Mutating a minibinder against a DUF6265 domain

Target, a DUF6265 domain-containing protein from Sphingomonadales: MKAFLALAAAALLAAASPAAKVDDLAWMAGQWSREEGGRWTEESWTGPRGGAMLGHSRSGAGEKLREFEYLRIAADADGVPTYYAQPGGRAPVPFRLVRHDGTSATFENPAHDYPQRIVYVRDGDTLTATISAIDGSQATGWTFQRR

Starting design, a 65-residue minibinder: MNKYYEKFLKKFKEFLEKFGYSEKQKKVAIEFFEKIMKEDPDYSDEQDMYILFLRALYEMREKLK

Predicted structure:
Amino acid sequence: MKAFLALAAAALLAAASPAAKVDDLAWMAGQWSREEGGRWTEESWTGPRGGAMLGHSRSGAGEKLREFEYLRIAADADGVPTYYAQPGGRAPVPFRLVRHDGTSATFENPAHDYPQRIVYVRDGDTLTATISAIDGSQATGWTFQRR
Amino acid sequence: MNKYYEKFLKKFKEFLEKFGYSEKQKKVAIEFFEKIMKEDPDYSDEQDMYILFLRALYEMREKLK
Repeated sequence: MKAFLALAAAALLAAASPAAKVDDLAWMAGQWSREEGGRWTEESWTGPRGGAMLGHSRSGAGEKLREFEYLRIAADADGVPTYYAQPGGRAPVPFRLVRHDGTSATFENPAHDYPQRIVYVRDGDTLTATISAIDGSQATGWTFQRR
Repeated sequence: MNKYYEKFLKKFKEFLEKFGYSEKQKKVAIEFFEKIMKEDPDYSDEQDMYILFLRALYEMREKLK
């Protein structure tokens, strides 16, 4: 015996993991900001309530707003937590949650042109957001501090 | 002219080729890229570059919708 038993048990436990819920992403909640050289980026998230987290992002330089998005995370028709981005407040683009743990989440939409992947990682009072193509190429990111 | 203009335009063209945009999409996206940089010439680092790319792509999608 019985090295096979340990491997089989680990695989079985992974297969039994509960389905993701929007409440599992509560760690993203807060007011997040980054400023460098007069350029600024802000991102804000409510905690989950009624099955949804609501948010926004905006960026600019000095007094000029460059870009904003309305954001929400809510379950899609299949019950999967989904990140909806509304650039400029227009039609939502969905990114389904594909993996997460207590401090990270990956959302993907392979049918979108760019980005196709959005990754959030929290470390204490820092939140890092990274966007990329589906294979991780063409990546750019922001490291925010909690306000 | 912004001293990063040629660098960012070159990278935008490479980006557009990599993701398989049509010739019409590329032309319109570049037109918006140029318009945005003329109106706001203070784009100067890699994050700024990606914000510029995202702004130009969004405008192109809306125009060609």

The site spanned several strands of the target and their neighboring loops. It included basic residues (R34, R39, K64, R66 and R90), the acidic D113, and aromatic or nonpolar side chains (Y114, I131, A133 and W142). The binder laid helix 3 across this surface, with helix 1 beside the target's Y114 and Q138 and the acidic loop before helix 3 facing the target's R39, K64 and R66.

All structures were predicted, and every effect on binding was a computational judgment of the modelled interface, with nothing measured. Each mutation was made on the baseline, meaning the best design up to that point.

Trial 1. R61I reduced predicted binding. In helix 3 of the binder, R61 had rested against the target's D113, formed a salt bridge with it and hydrogen-bonded to the backbone of Y114. Isoleucine, short and uncharged, only grazed D113. New polar contacts from the binder's D42 and S44 to the target's R39 came with losses elsewhere. The likeliest cause was removal of the positive charge facing D113, and R61 was retained.

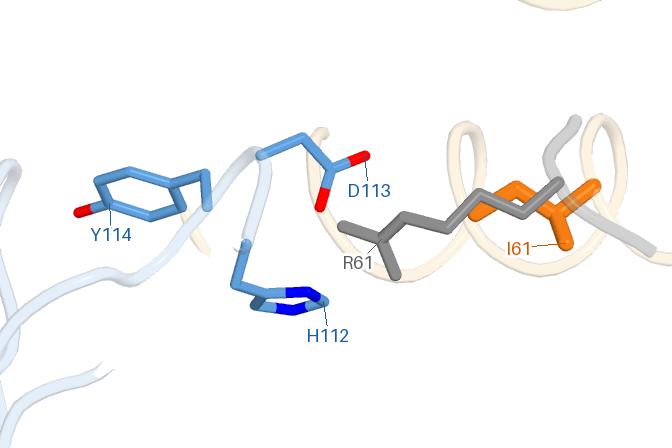
R61I near target residues H112, D113 and Y114, with the old side chain in gray, the new one in orange and the target's residues in blue. Only one of the repeated predictions is pictured each time, with dashes for its possible hydrogen bonds; only those that persist from model to model count as bonds in the text.

Trial 2. Q47P left predicted binding essentially unchanged. At the start of the binder's helix 3, glutamine had hydrogen-bonded to the target's R34 and the backbone of G141 while lying against W142. Proline kept only the W142 contact, and the binder's L54 lost touch with the target's I131. Proline is often accommodated at the beginning of a helix, which may have offset the missing hydrogen bonds. The baseline stayed as it was.

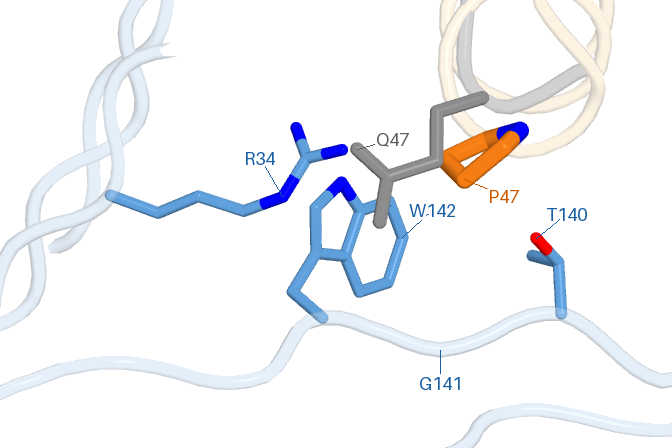
Q47P with target residues R34, T140, G141 and W142.

Trial 3. F15M was predicted to be neutral and was not kept. The binder's F15, in helix 1, had contacted the target's Y114 and Q138. Methionine held on to Y114 alone, while the binder's K18 gained a salt bridge with the target's D135. A flexible nonpolar side chain could apparently stand in for the ring here.

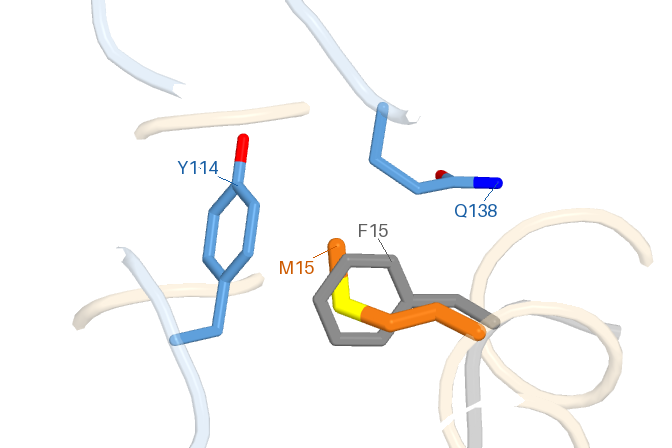
F15M beside target residues Y114 and Q138.

Trial 4. E39D scored about level with the baseline and was set aside. The binder's E39, in helix 2, had only brushed the target's K64. With aspartate, the position made a backbone hydrogen bond to that lysine. Shortening the side chain while preserving its charge seemed to matter little at this edge of the interface.

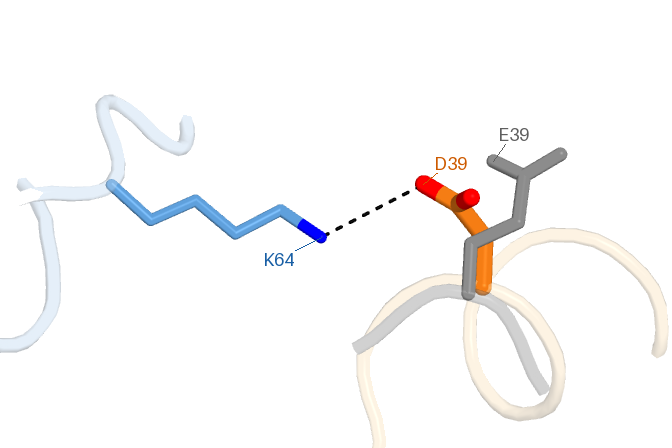
E39D next to the target's K64.

Trial 5. F15Y was predicted to weaken binding. Tyrosine touched the target's Y114 and Q138 just as phenylalanine had, so the local contacts did not explain the result. Farther away, the binder's Y58 lost its hydrogen bond to the target's R90, although other contacts formed. Since methionine had been tolerated, the added hydroxyl may have been too polar or bulky for this spot. The binder kept F15.

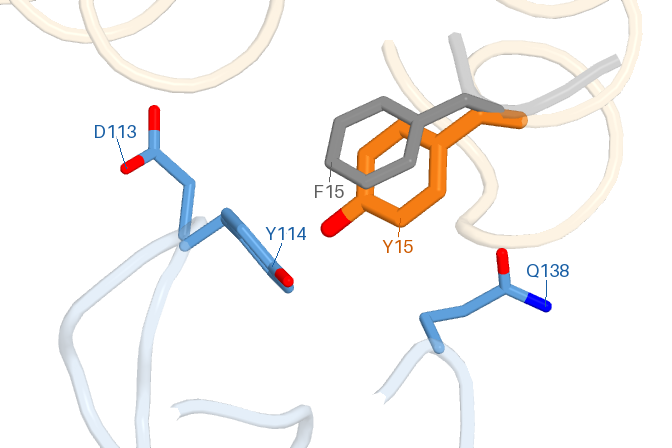
F15Y among target residues D113, Y114 and Q138.

Trial 6. With I51H, predicted affinity hardly moved. Isoleucine in the binder's helix 3 had made only glancing contact with the target's S59 and W142. Histidine hydrogen-bonded to the target's S59 and E67 and leaned against R66 and E67. Polar groups give up bonds to water when they enter an interface, which may explain why the richer contacts brought no net gain. The mutation was not adopted.

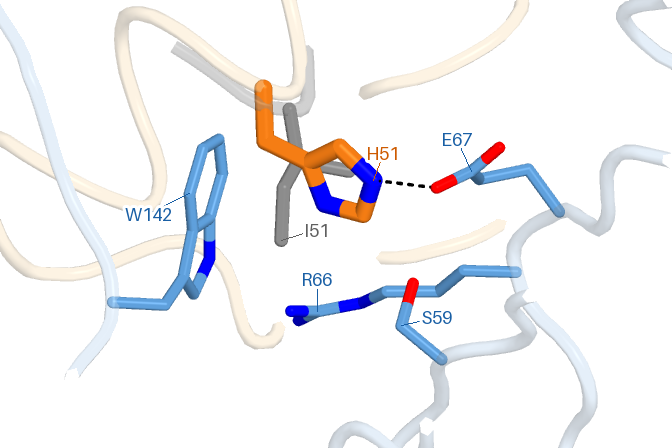
I51H with target residues S59, R66, E67 and W142.

Trial 7. R61M scored below the baseline and was discarded. Methionine is longer and more flexible than isoleucine, yet it too had little contact with the target's D113. The salt bridge and the hydrogen bond to the target's Y114 backbone were again absent, as was the contact between the binder's L54 and the target's I131. Together, the two substitutions suggested that this position depended on arginine's charged, hydrogen-bonding tip.

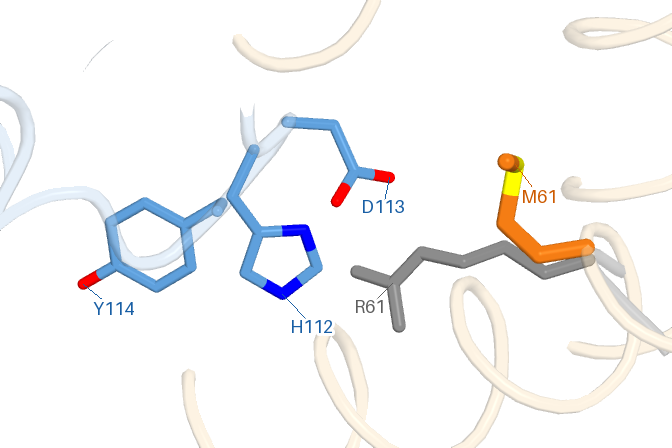
R61M near target residues H112, D113 and Y114.

Trial 8. Y58D improved predicted binding. Tyrosine in the binder's helix 3 had lain against the target's P87 and R90, hydrogen-bonding to the backbone of the former and to the latter. Aspartate gave up P87 but stayed against R90 and formed a salt bridge with it. The binder's S44 also gained a hydrogen bond to the target's R39. A complementary charge appeared to suit R90 better than a large aromatic ring did. Y58D entered the baseline.

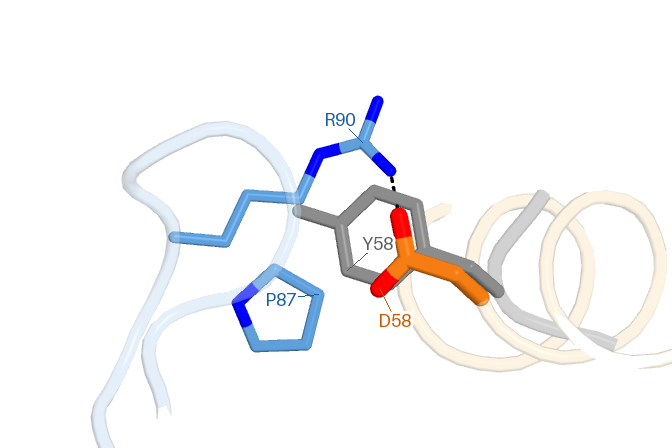
Y58D beside target residues P87 and R90.

Trial 9. Predicted affinity increased with F19L. In helix 1 of the binder, phenylalanine had touched the target's Y114, A133 and Q138, whereas leucine kept Y114 and Q138 only. Elsewhere, the binder's R55 came close to the target's R66, an approach of like charges that would normally be unfavorable. These contacts did not account for the gain, though a smaller nonpolar side chain may have fitted more easily. The baseline became Y58D+F19L.

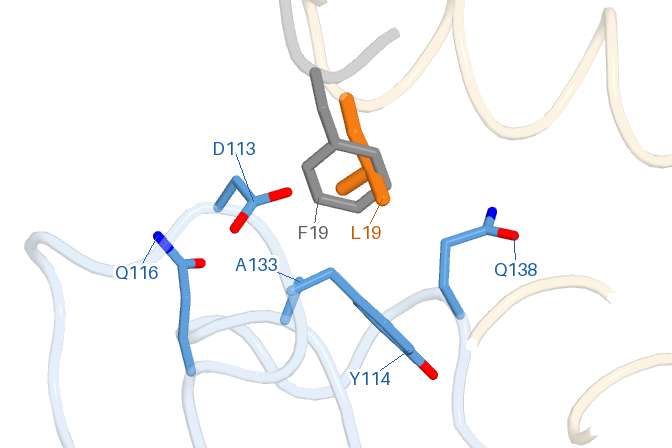
F19L among target residues D113, Y114, Q116, A133 and Q138.

Trial 10. E59I made no appreciable difference to predicted binding. In the baseline, E59 of the binder's helix 3 formed a salt bridge with the target's R90, while isoleucine found no lasting partner on the target. The bridge may have been redundant because the binder's D58 already paired with the same arginine. E59 stayed in place.

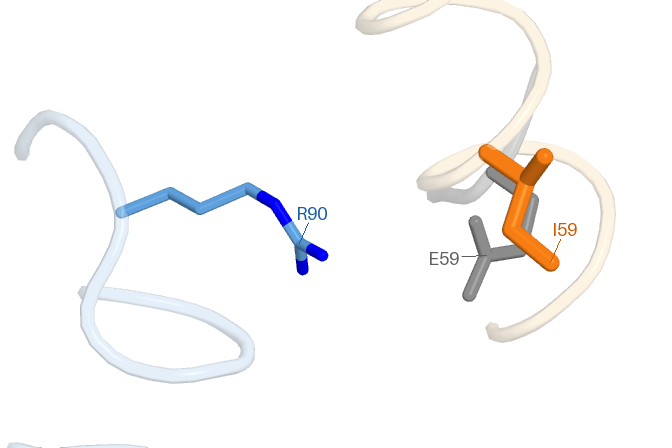
E59I and the target's R90.

Trial 11. L19I was predicted to be neutral, so the binder kept leucine. Isoleucine preserved the contacts with the target's Y114 and Q138. Nearby, the binder's K18 settled against that glutamine as its Y50 lost contact with it. Position 19 seemed to accept a medium-sized aliphatic side chain regardless of where it branched.

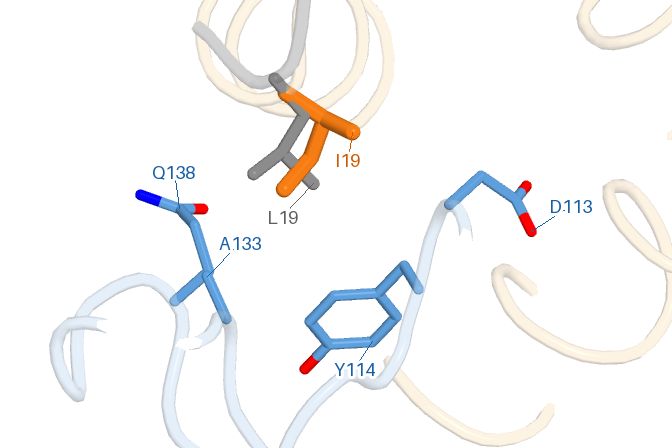
L19I among target residues D113, Y114, A133 and Q138.

Trial 12. E59G scored roughly the same as the baseline and was not carried forward. Glycine removed the side chain and its salt bridge to the target's R90, while the binder's D42 gained a bridge to the target's R39. With both isoleucine and glycine tolerated, the side chain at position 59 appeared to contribute little to the modelled interface.

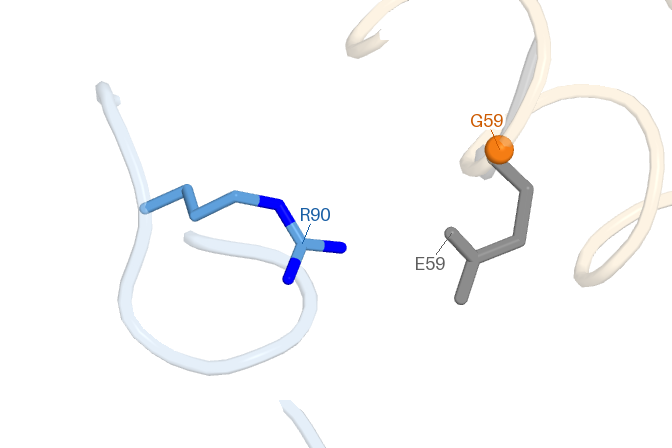
E59G and the target's R90.

Trial 13. Predicted binding was unchanged by Y21F. In the binder's loop after helix 1, Y21 had sat against the target's D113 and hydrogen-bonded to it. Phenylalanine kept the ring contact without the bond. The hydroxyl thus looked dispensable, perhaps because the binder's R61 still offered D113 a charged partner. The baseline retained Y21.

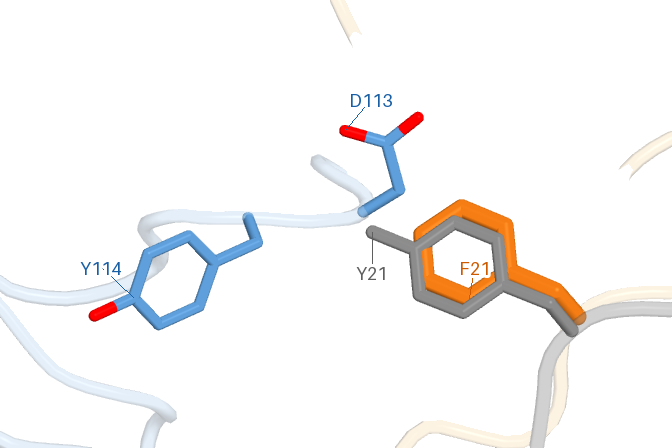
Y21F beside target residues D113 and Y114.

Trial 14. Q47P, this time on the Y58D+F19L baseline, was predicted to strengthen binding. As in trial 2, the hydrogen bonds to the target's R34 and G141 disappeared, but proline now rested against R34 as well as W142. The binder's E39 gained a backbone hydrogen bond to the target's K64 and its D42 a salt bridge with the target's R39, while its E59 lost the bridge to R90. Proline may have helped seat the helix end and the preceding loop. Its predicted value depended on the background, though the share of each earlier mutation was not separated. The baseline became Y58D+F19L+Q47P.

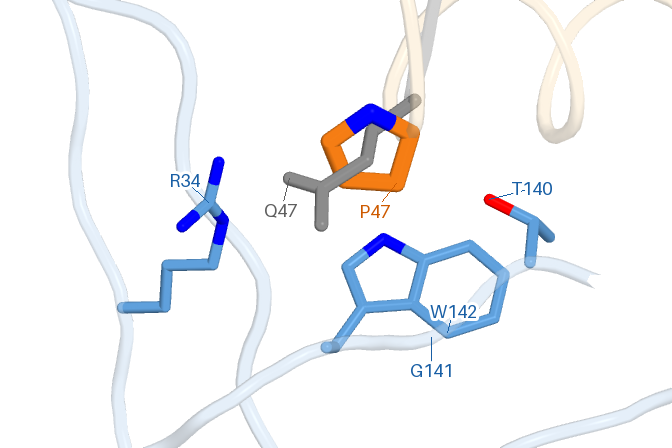
Q47P with target residues R34, T140, G141 and W142.

Trial 15. L57H sharply reduced predicted binding and was dropped. Leucine in the binder's helix 3 had nestled against the target's Y114, but histidine only skimmed Y114 and D113. The binder also lost the contacts of its Y50 with Y114, its F15 with Q138 and its E39 backbone with K64. A polar ring probably disrupted the nonpolar cluster around the target's tyrosine, loosening the fit well beyond the mutated position.

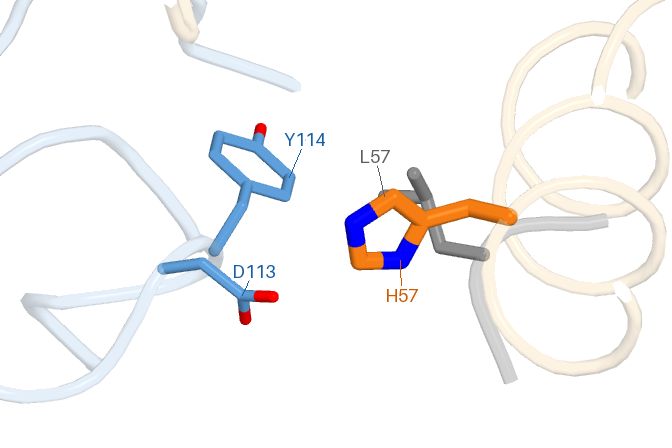
L57H beside target residues D113 and Y114.

Trial 16. E46V was predicted to be deleterious. In the binder's loop just before helix 3, glutamate had lightly touched the target's A139 and T140, and valine lightly touched T140 alone. The binder's D45 gained a salt bridge with the target's R34, so the contacts offered no clear explanation. Losing a negative charge near a basic surface, or altering the loop's preferred shape, may have been responsible. The binder kept E46.

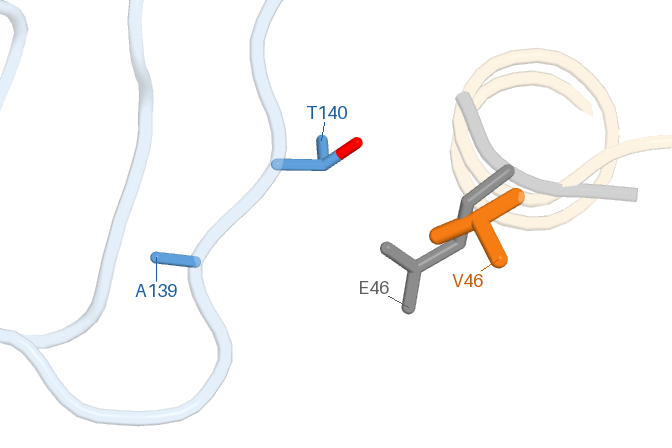
E46V near target residues A139 and T140.

The best design overall came from trial 14 and carried F19L+Q47P+Y58D. It scored far above the starting design, and its interface was predicted with confidence.

Final sequence: MNKYYEKFLKKFKEFLEKLGYSEKQKKVAIEFFEKIMKEDPDYSDEPDMYILFLRALDEMREKLK

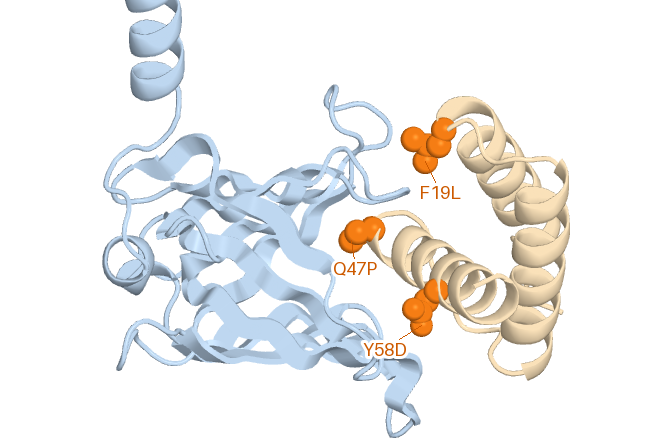
The whole final complex, with the target in pale blue, the binder in pale orange and the side chains that differ from the start as orange spheres.

The predictions favored a largely nonpolar cluster around the target's Y114, built from the binder's F15, L19, Y50, L54 and L57. Position 19 did best with a medium-sized aliphatic residue, and position 15 accepted phenylalanine or methionine. Polar substitutions in this cluster were the ones to avoid: tyrosine at 15 and especially histidine at 57.

Around that cluster, the predictions favored complementary charges: arginine at binder position 61 for the target's D113, and aspartate at 58 for its R90. The binder's D40, D42 and D48 paired with the target's R39 and R66 in the final model, though they were never mutated. Proline at binder position 47 suited the target's R34 and W142 once the other two mutations were present. Nonpolar replacements for the binder's R61 and valine in place of its E46 were disfavored, whereas the side chain at 59, the hydroxyl at 21 and added hydrogen bonds at 51 made little predicted difference.